A helical surface that mixes small side chains with charged ones poses an awkward chemical problem. Alanine and glycine give a binder little to grip, while nearby aspartate, glutamate, lysine and arginine are costly to bury without polar partners. The site in this run, on a DUF1311 domain-containing protein from the Pseudomonas aeruginosa group, was such a surface, and the binder was a nanobody (VHH).

Target sequence: MRRLFGLLFLCATANAAEPTFIQKLDGLAAQCAVDGSRKYTEAELALRDHGESSKQYKAALGDAYTAASSCVQVSLPKGRDALRSEALKSPNLKERLADAYAAWVGYMDWLKTPHSWADDGAQKSAYETARNRLQAEIDIQ

Starting nanobody: DVQLQESGGGLVQAGGSLRLSCAASGSILSFALVGWWRQAPGKEREFVARIFSDGFTQLADSVKGRFTISIDSAENTLALQMNRLKPEDTAVYYCFAFRLGLYWGQGTQVTVSS

The predicted pose of the binder on its target:
Amino acid sequence: MRRLFGLLFLCATANAAEPTFIQKLDGLAAQCAVDGSRKYTEAELALRDHGESSKQYKAALGDAYTAASSCVQVSLPKGRDALRSEALKSPNLKERLADAYAAWVGYMDWLKTPHSWADDGAQKSAYETARNRLQAEIDIQ
Amino acid sequence: DVQLQESGGGLVQAGGSLRLSCAASGSILSFALVGWWRQAPGKEREFVARIFSDGFTQLADSVKGRFTISIDSAENTLALQMNRLKPEDTAVYYCFAFRLGLYWGQGTQVTVSS
């Protein structure tokens, strides 16, 4: 007897599932992107209303950088702990895991400053490539 | 660029239910994760729920057991089923999507009267 209809693929995540290594890294990055984005919107308004040299704009930029940097600082150890745990579980994936983590660290650093979310930053692209390569290695296991 | 559009907000009495929807201009399953944040008057935006492309979900403690997040891949929409609503759930609810960048919808107002 099924507890949830037609959701075994989706239900694996509902009650007992843990996030994958890639999901942990993506989730931490998304949180830090959110923490920064509201403050950078305030900075954009201050730039428009008061100008680039204004105290209001410089303060808003500082607040935005502080919010994003604080999130990154708290998140980096969590990503490292996830790497260590996953490497112990899957030693044959150690190099791909380390590559994805290293690229993720660069991507997290990139998130500290404002970017258009459509921008193709080198750190953004490097993380996408490394995590996709890791996922491909996971899929052939 | 990706566009997200929320719908389904409105006024409801405490204990009632609402279902929010978010339509995406691109494939919703192409994102690493999609979800909902909310912002009450005078407060910072707070996390509500998110779902990853493989169906793994995470909800804020304040809404666990009352809210359900899901993707309808055929309709290319994200949904938030909100049951047993409380006045403290009153907020603007924002759809968001994340794939190496962050995309926000315009928001939909949810008002829960006591």

All structures and effects on binding were computed, and none was measured. Each round made one or more replacements in the parent, the best design up to that point. Residues are numbered sequentially along each chain, without an antibody numbering scheme. The starting nanobody, which served as the first parent, could not be placed reliably on the target.

## Round 1: Hydrophobic residues in CDR2 and CDR3

F52G + F56L + L100D + Y103E was predicted to diminish binding. The set removed three aromatic rings from the binder and put two acids into CDR3. Losing nonpolar surface may have mattered, but neither design had a dependable pose, so no contact could explain the result.

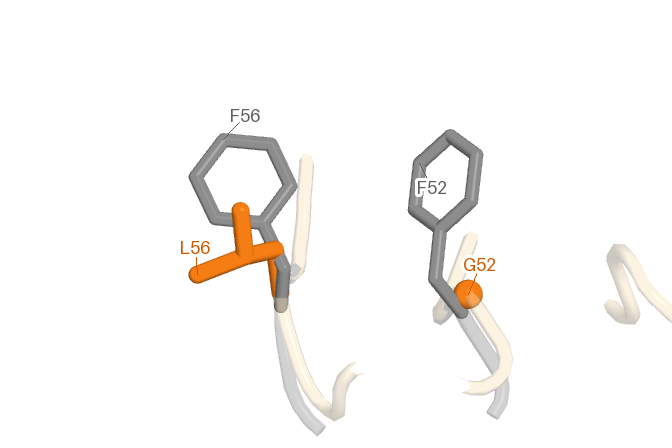
F56L and F52G are shown with the parent laid onto the variant's pose, old side chains gray and new ones orange, and no target residue (blue in other close-ups) near enough to draw. Throughout, dashed lines are the polar contacts of just the one model drawn; some don't hold up in repeat predictions, and the text doesn't count them.

## Round 2: Polar groups across the loops

With A32E + L33K + F56S + F98Y, predicted affinity was lower than the parent's. Every replacement made the binder more polar, adding charges to CDR1 and hydroxyl groups to the other loops. The placement remained uncertain, and the loss could not be assigned to any one change.

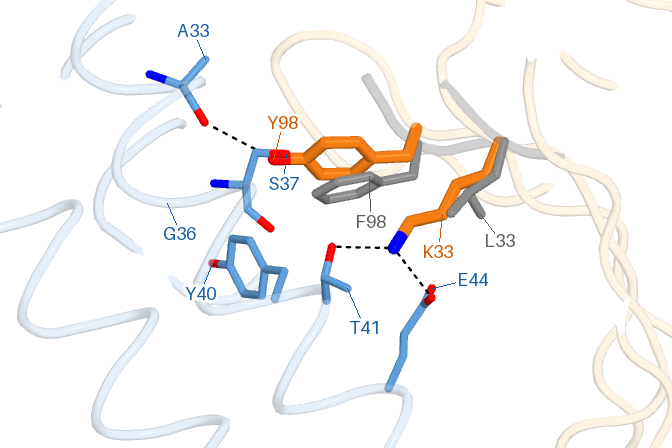
F98Y and L33K appear near target Ala33, Ser37, Tyr40 and Glu44, with the parent laid onto the variant's pose.

## Round 3: A charge reversal and smaller side chains

R50D + F52I + L100G + Y103L was predicted to be damaging. It reversed the charge at binder position 50, exchanged two rings for aliphatic groups and removed the side chain at 100. Without a trustworthy complex, the effects of charge and size could not be separated.

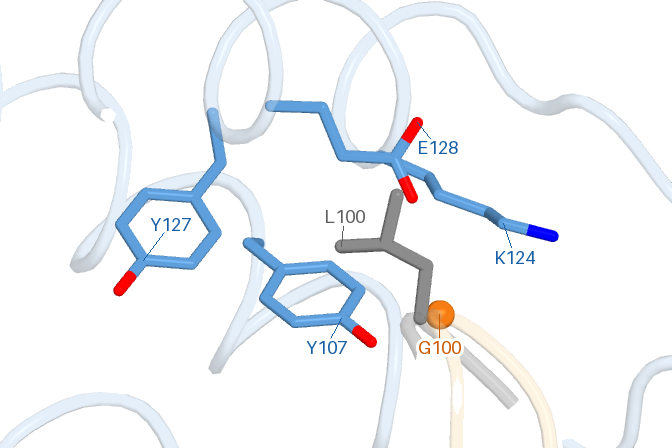
L100G is shown beside target Tyr107, Lys124, Tyr127 and Glu128.

## Round 4: Glycine in CDR1

The single replacement A32G lowered predicted affinity. Glycine lacks alanine's methyl group and allows more backbone conformations, so it may have loosened the binder's CDR1. That inference rested on general chemistry, since neither design had well-defined contacts.

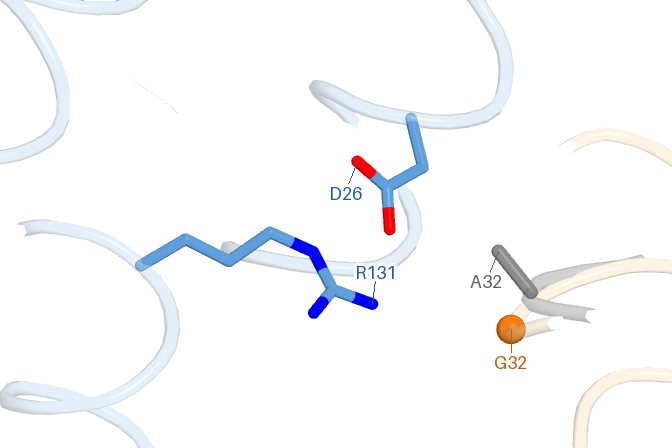
A32G is shown with target Asp26 and Arg131.

## Round 5: An acid in CDR3

L100E was predicted to diminish binding. As in round 1, an acid took the place of binder Leu100, but here the effect belonged to that replacement alone. A carboxylate may have been unwelcome there, although the uncertain poses offered no structural reason. The starting design remained the parent.

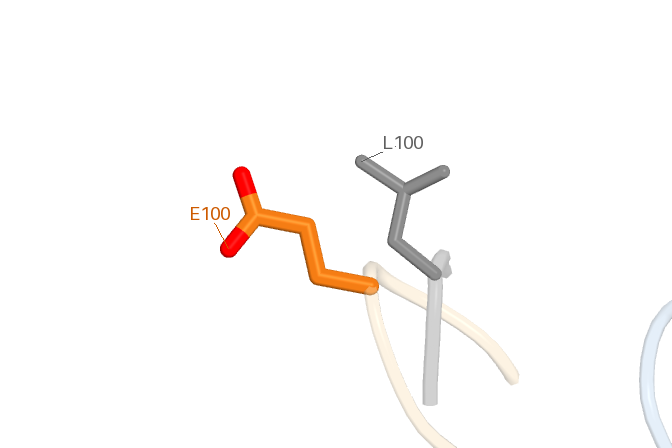
L100E is shown with the parent laid onto the variant's pose and no target residue close enough to draw.

## Round 6: An isomer of leucine

L33I was predicted to boost binding, and the variant became the parent. The nanobody now took up a credible position, with its Ile33 resting against target Asp26. Isoleucine has the same atoms as leucine but branches closer to the backbone, which may have steadied CDR1 or fitted the target helix more closely. Shape alone was enough to change the prediction.

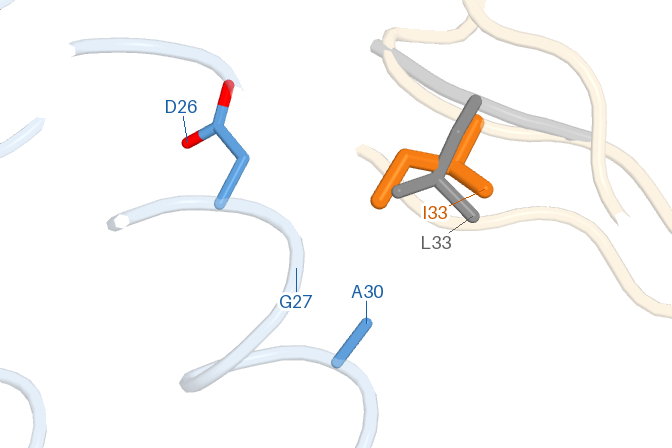
L33I is shown next to target Asp26, Gly27 and Ala30.

## Round 7: Changes in all three loops

Predicted affinity was much lower for I33L + F52T + F56Y + L100V. In the parent, binder Ile33 met target Asp26, and binder Phe52 lay against target Gln23. The binder's Phe56 covered target Glu18, Pro19 and Gln23, while its Leu100 leaned on target Lys124 and Glu128. The variant lost this defined arrangement. Undoing L33I probably contributed, though the other replacements could have added to the cost.

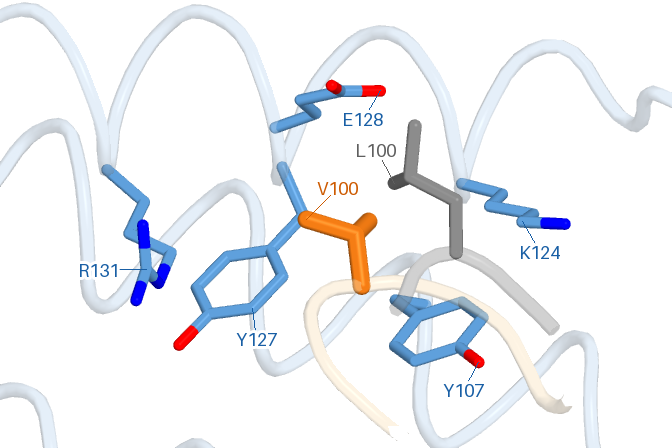
L100V is shown among target Tyr107, Lys124, Tyr127, Glu128 and Arg131.

## Round 8: Position 52 with CDR3

F52L + R99H + L100F + L102M was predicted to be severely damaging. The parent's Arg99 formed a salt bridge with target Glu128, despite lying near the like charge of target Arg131, and its Leu102 sat against target Ala33, Val34 and Trp117. Histidine, shorter and mostly neutral, would be unlikely to keep that bridge. However, the variant could not be placed reliably, and all four replacements altered contacting residues.

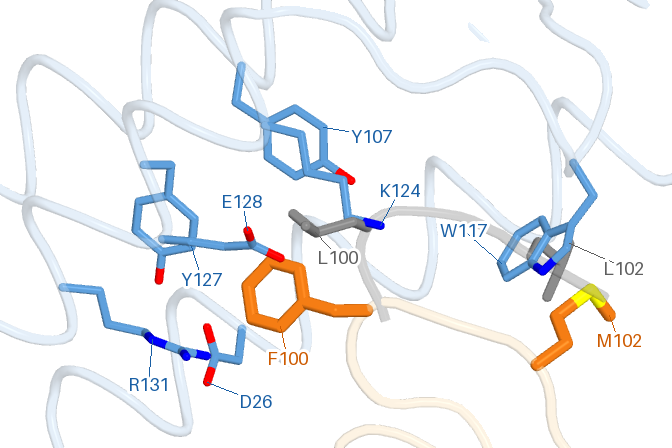
L100F and L102M are shown with target residues including Tyr107, Trp117, Lys124 and Glu128.

## Round 9: A hydroxyl at position 56

F56Y alone was predicted to be tolerated, with affinity essentially unchanged. Binder Tyr56 lay against target Glu18, Pro19 and Gln23 just as phenylalanine had, suggesting that the shared ring did the work. This also made F56Y an unlikely cause of the loss in round 7. The parent kept Phe56.

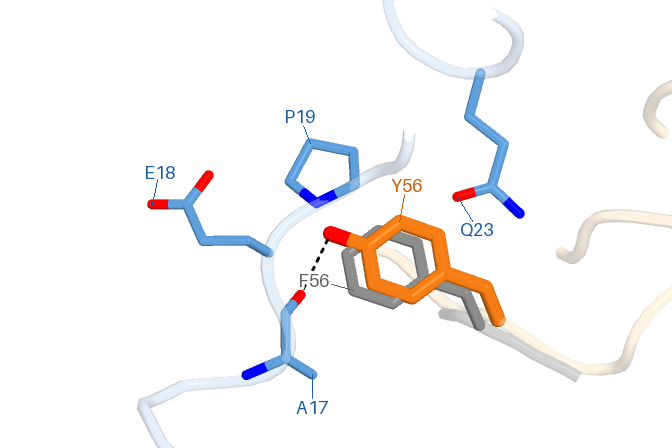
F56Y is shown against target Ala17, Glu18, Pro19 and Gln23.

## Round 10: Valine at position 52

F52V was predicted to diminish binding sharply. The parent's ring had rested on target Gln23, whereas the valine variant had no settled pose. Valine is also hydrophobic, so the position seemed to need the reach or flat face of an aromatic ring, which can lie along a glutamine side chain. The smaller residues tried there in rounds 7 and 8 may have shared this shortcoming.

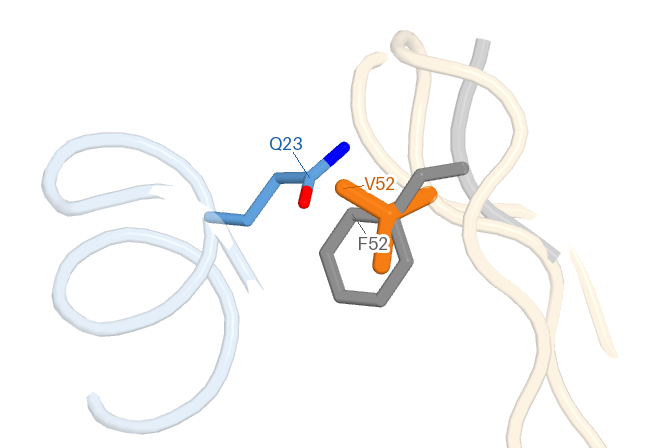
F52V is shown beside target Gln23, with the variant laid onto the parent's pose.

## Round 11: Backbone freedom and side-chain shape

A32P + F56Y + G101H + L102I gave a far lower predicted affinity. In the parent, binder Ala32 only grazed target Asp26 and Arg131, and binder Gly101 brushed target Tyr107 and Trp117. No dependable complex emerged for the variant. Introducing proline and removing glycine both restrict a backbone, so altered loop shapes were a plausible cause, as was a poorer fit of binder Ile102 where leucine had sat.

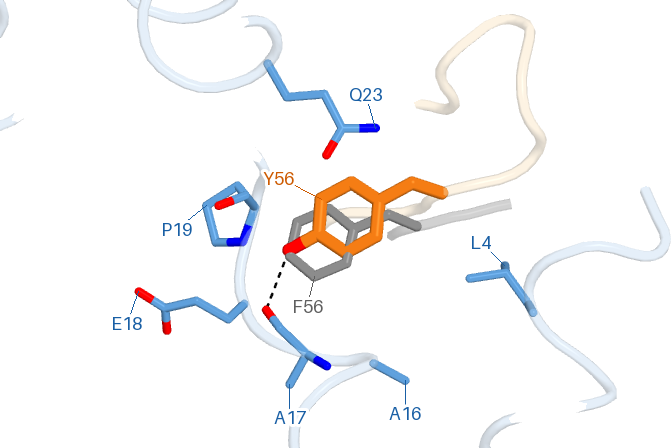
F56Y is shown with target residues including Ala17, Glu18, Pro19 and Gln23.

## Round 12: Arginines and phenylalanines

R50L + F52L + F98I + R99K was predicted to be highly damaging. Binder Arg50 had lain against target Gly27 and hydrogen-bonded to its backbone, while binder Phe98 covered target Ala29, Ala30, Ala33 and Tyr107. A leucine side chain cannot make that bond, and isoleucine offers less surface than a ring. Lysine preserved the charge at 99, but with the variant's placement unresolved, its individual effect was unknown.

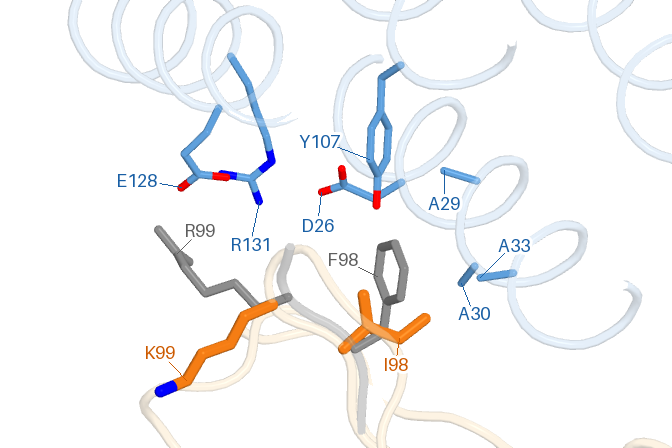
F98I and R99K are shown near target Ala29, Ala30, Tyr107 and Glu128, with the variant laid onto the parent's pose.

## Round 13: Glycine at position 50

On its own, R50G made predicted affinity much lower. It deleted the binder side chain that reached target Gly27, and the pose became uncertain. A glycine in a helix leaves the backbone unusually accessible, and arginine's length and hydrogen-bond donors appeared well suited to that opening.

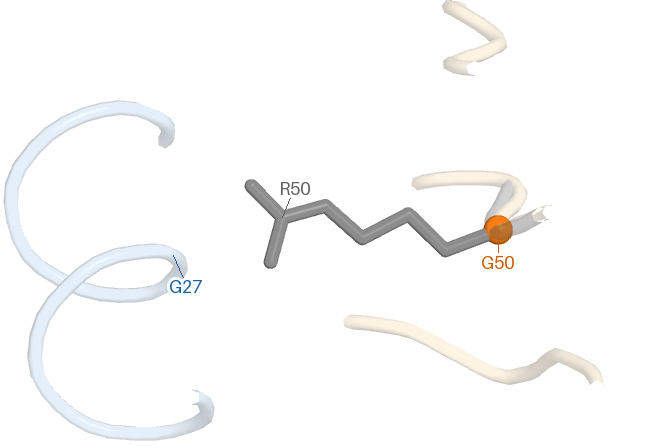
R50G is shown beside target Gly27, with the variant laid onto the parent's pose.

## Round 14: Tryptophan at position 98

F98W was predicted to be advantageous, and it joined L33I in the new parent. Binder Trp98 kept phenylalanine's contacts with target Ala29, Ala30 and Tyr107, gave up target Ala33 and reached target Asp26. Alanines leave room for a broad ring to approach a helix, so the larger indole probably covered this patch more fully.

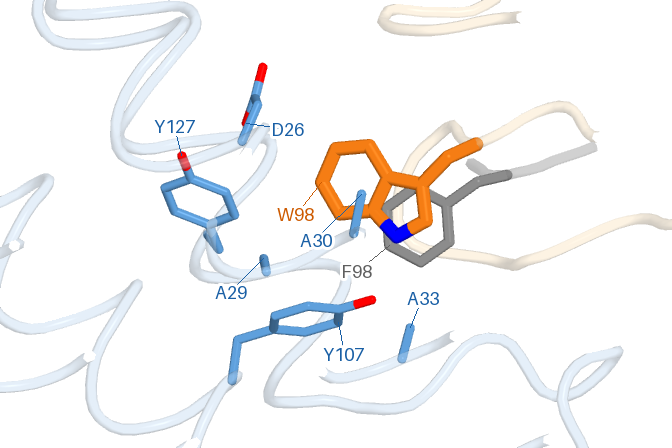
F98W is shown with target Asp26, Ala29, Ala30, Ala33, Tyr107 and Tyr127.

## Round 15: Larger in CDR2, smaller in CDR3

F52W + F56Y + L100G + L102V was predicted to boost binding greatly, and all four replacements were carried forward. Binder Trp52 kept the contact with target Gln23, added a hydrogen bond to that residue's backbone and extended to target Gly27. Where binder Phe56 had lain on target Ala17, Glu18 and Pro19, Tyr56 hydrogen-bonded to the backbone of Ala17 and rested on Pro19 and Gln23.

In CDR3, Gly100 gave up leucine's packing against target Tyr107, Lys124, Tyr127 and Glu128 but retained its backbone hydrogen bond to Tyr107. Binder Val102 still met target Ala33 and Val34 and now touched Ser37 too. Unchanged binder residues also gained contacts: Trp37 with target Arg38, Phe96 with target Val34, and Trp98 through a hydrogen bond to target Tyr107.

A slimmer CDR3 may have let the nanobody settle closer while CDR2 gained polar anchors. No single replacement could take the credit. F56Y had been neutral alone and L100G had belonged to an unfavorable set, both in other parents.

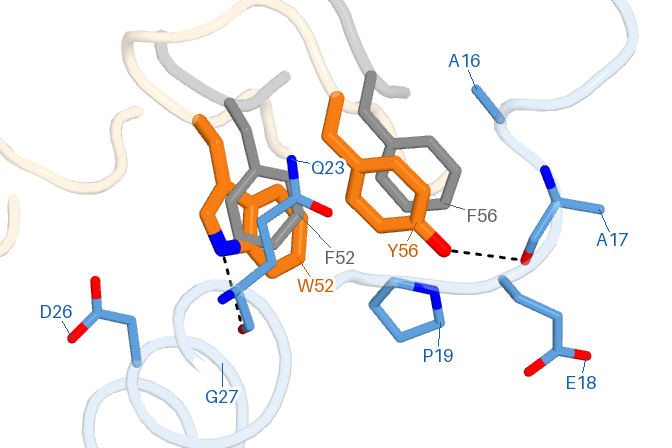
F56Y and F52W are shown with target residues including Ala17, Pro19, Gln23 and Gly27.

## Round 16: Along CDR2

Predicted affinity was far lower after W52F + D54A + G55K + Y56A. The set removed the binder side chains that hydrogen-bonded to target Gln23 (Trp52 and Asp54) and to target Ala17 (Tyr56). Binder Gly55 had no consistent target contact, though it may have helped the loop turn. The variant could not be positioned with confidence, plausibly because this polar network was gone.

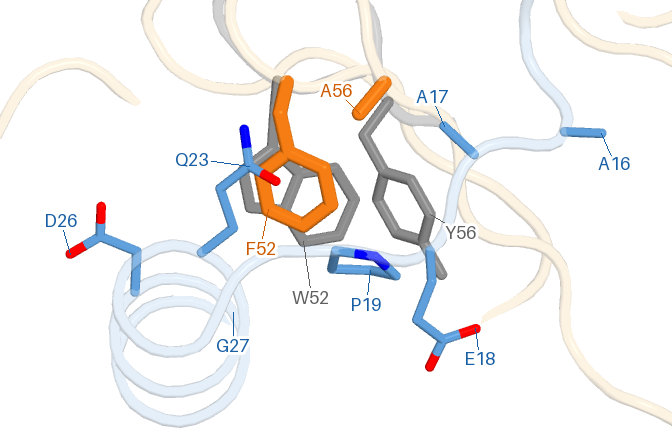
Y56A and W52F are shown with target residues including Ala17, Pro19, Gln23 and Gly27.

## Round 17: Tyrosine at position 99

R99Y was predicted to be strongly damaging, so the parent was retained. Binder Arg99 no longer made its earlier salt bridge in this parent. Instead it formed a backbone hydrogen bond with target Lys124, whose positive charge lay close to its own. Tyrosine could in principle have kept that bond and relieved the repulsion, yet the variant had no reliable pose. The contacts did not explain the loss.

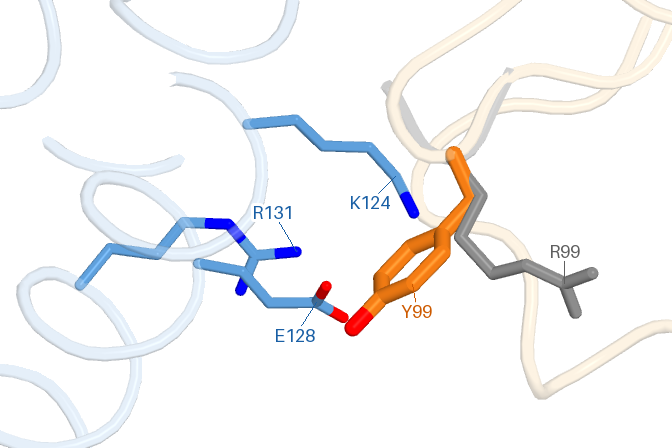
R99Y is shown near target Lys124, Glu128 and Arg131, with the variant laid onto the parent's pose.

## What the predictions favored

The best design came from round 15 and carried L33I + F52W + F56Y + F98W + L100G + L102V. Its interface was confidently modelled, and its predicted affinity was far higher than that of the start.

Final nanobody: DVQLQESGGGLVQAGGSLRLSCAASGSILSFAIVGWWRQAPGKEREFVARIWSDGYTQLADSVKGRFTISIDSAENTLALQMNRLKPEDTAVYYCFAWRGGVYWGQGTQVTVSS

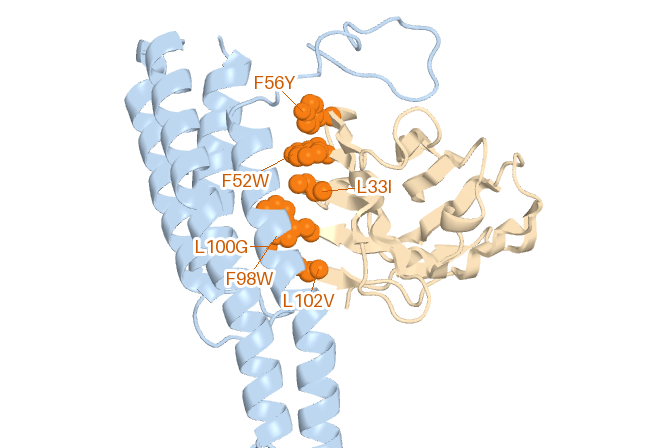
The whole final complex is shown with the target pale blue, the binder pale orange and the side chains that differ from the start as orange spheres.

Against this target, the predictions favored broad aromatic side chains over the small residues of the helix, together with hydrogen bonds to accessible backbone. In the binder's CDR2, that meant a long donor, Arg50, at target Gly27, with Trp52 and Asp54 engaging target Gln23 and Tyr56 reaching target Ala17 and Pro19. In CDR1, the β-branched Ile33 was preferred to leucine beside target Asp26. In CDR3, Trp98 covered target Ala29 and Ala30 and bonded to target Tyr107, while the compact Gly100 and Val102 were supported only as part of a combination.

Unchanged residues completed the modelled interface. Binder Trp37, Phe96 and Trp104 gathered around target Val34, and binder Glu44 formed salt bridges with target Arg38 and Lys39, although no round tested these positions.

The clearest things to avoid were removing the binder's Arg50 side chain, trading the ring at 52 for a small aliphatic group and putting tyrosine in place of Arg99. Glycine at 32 and glutamate at 100 were also disfavored, though they were tested only in the poorly placed starting design.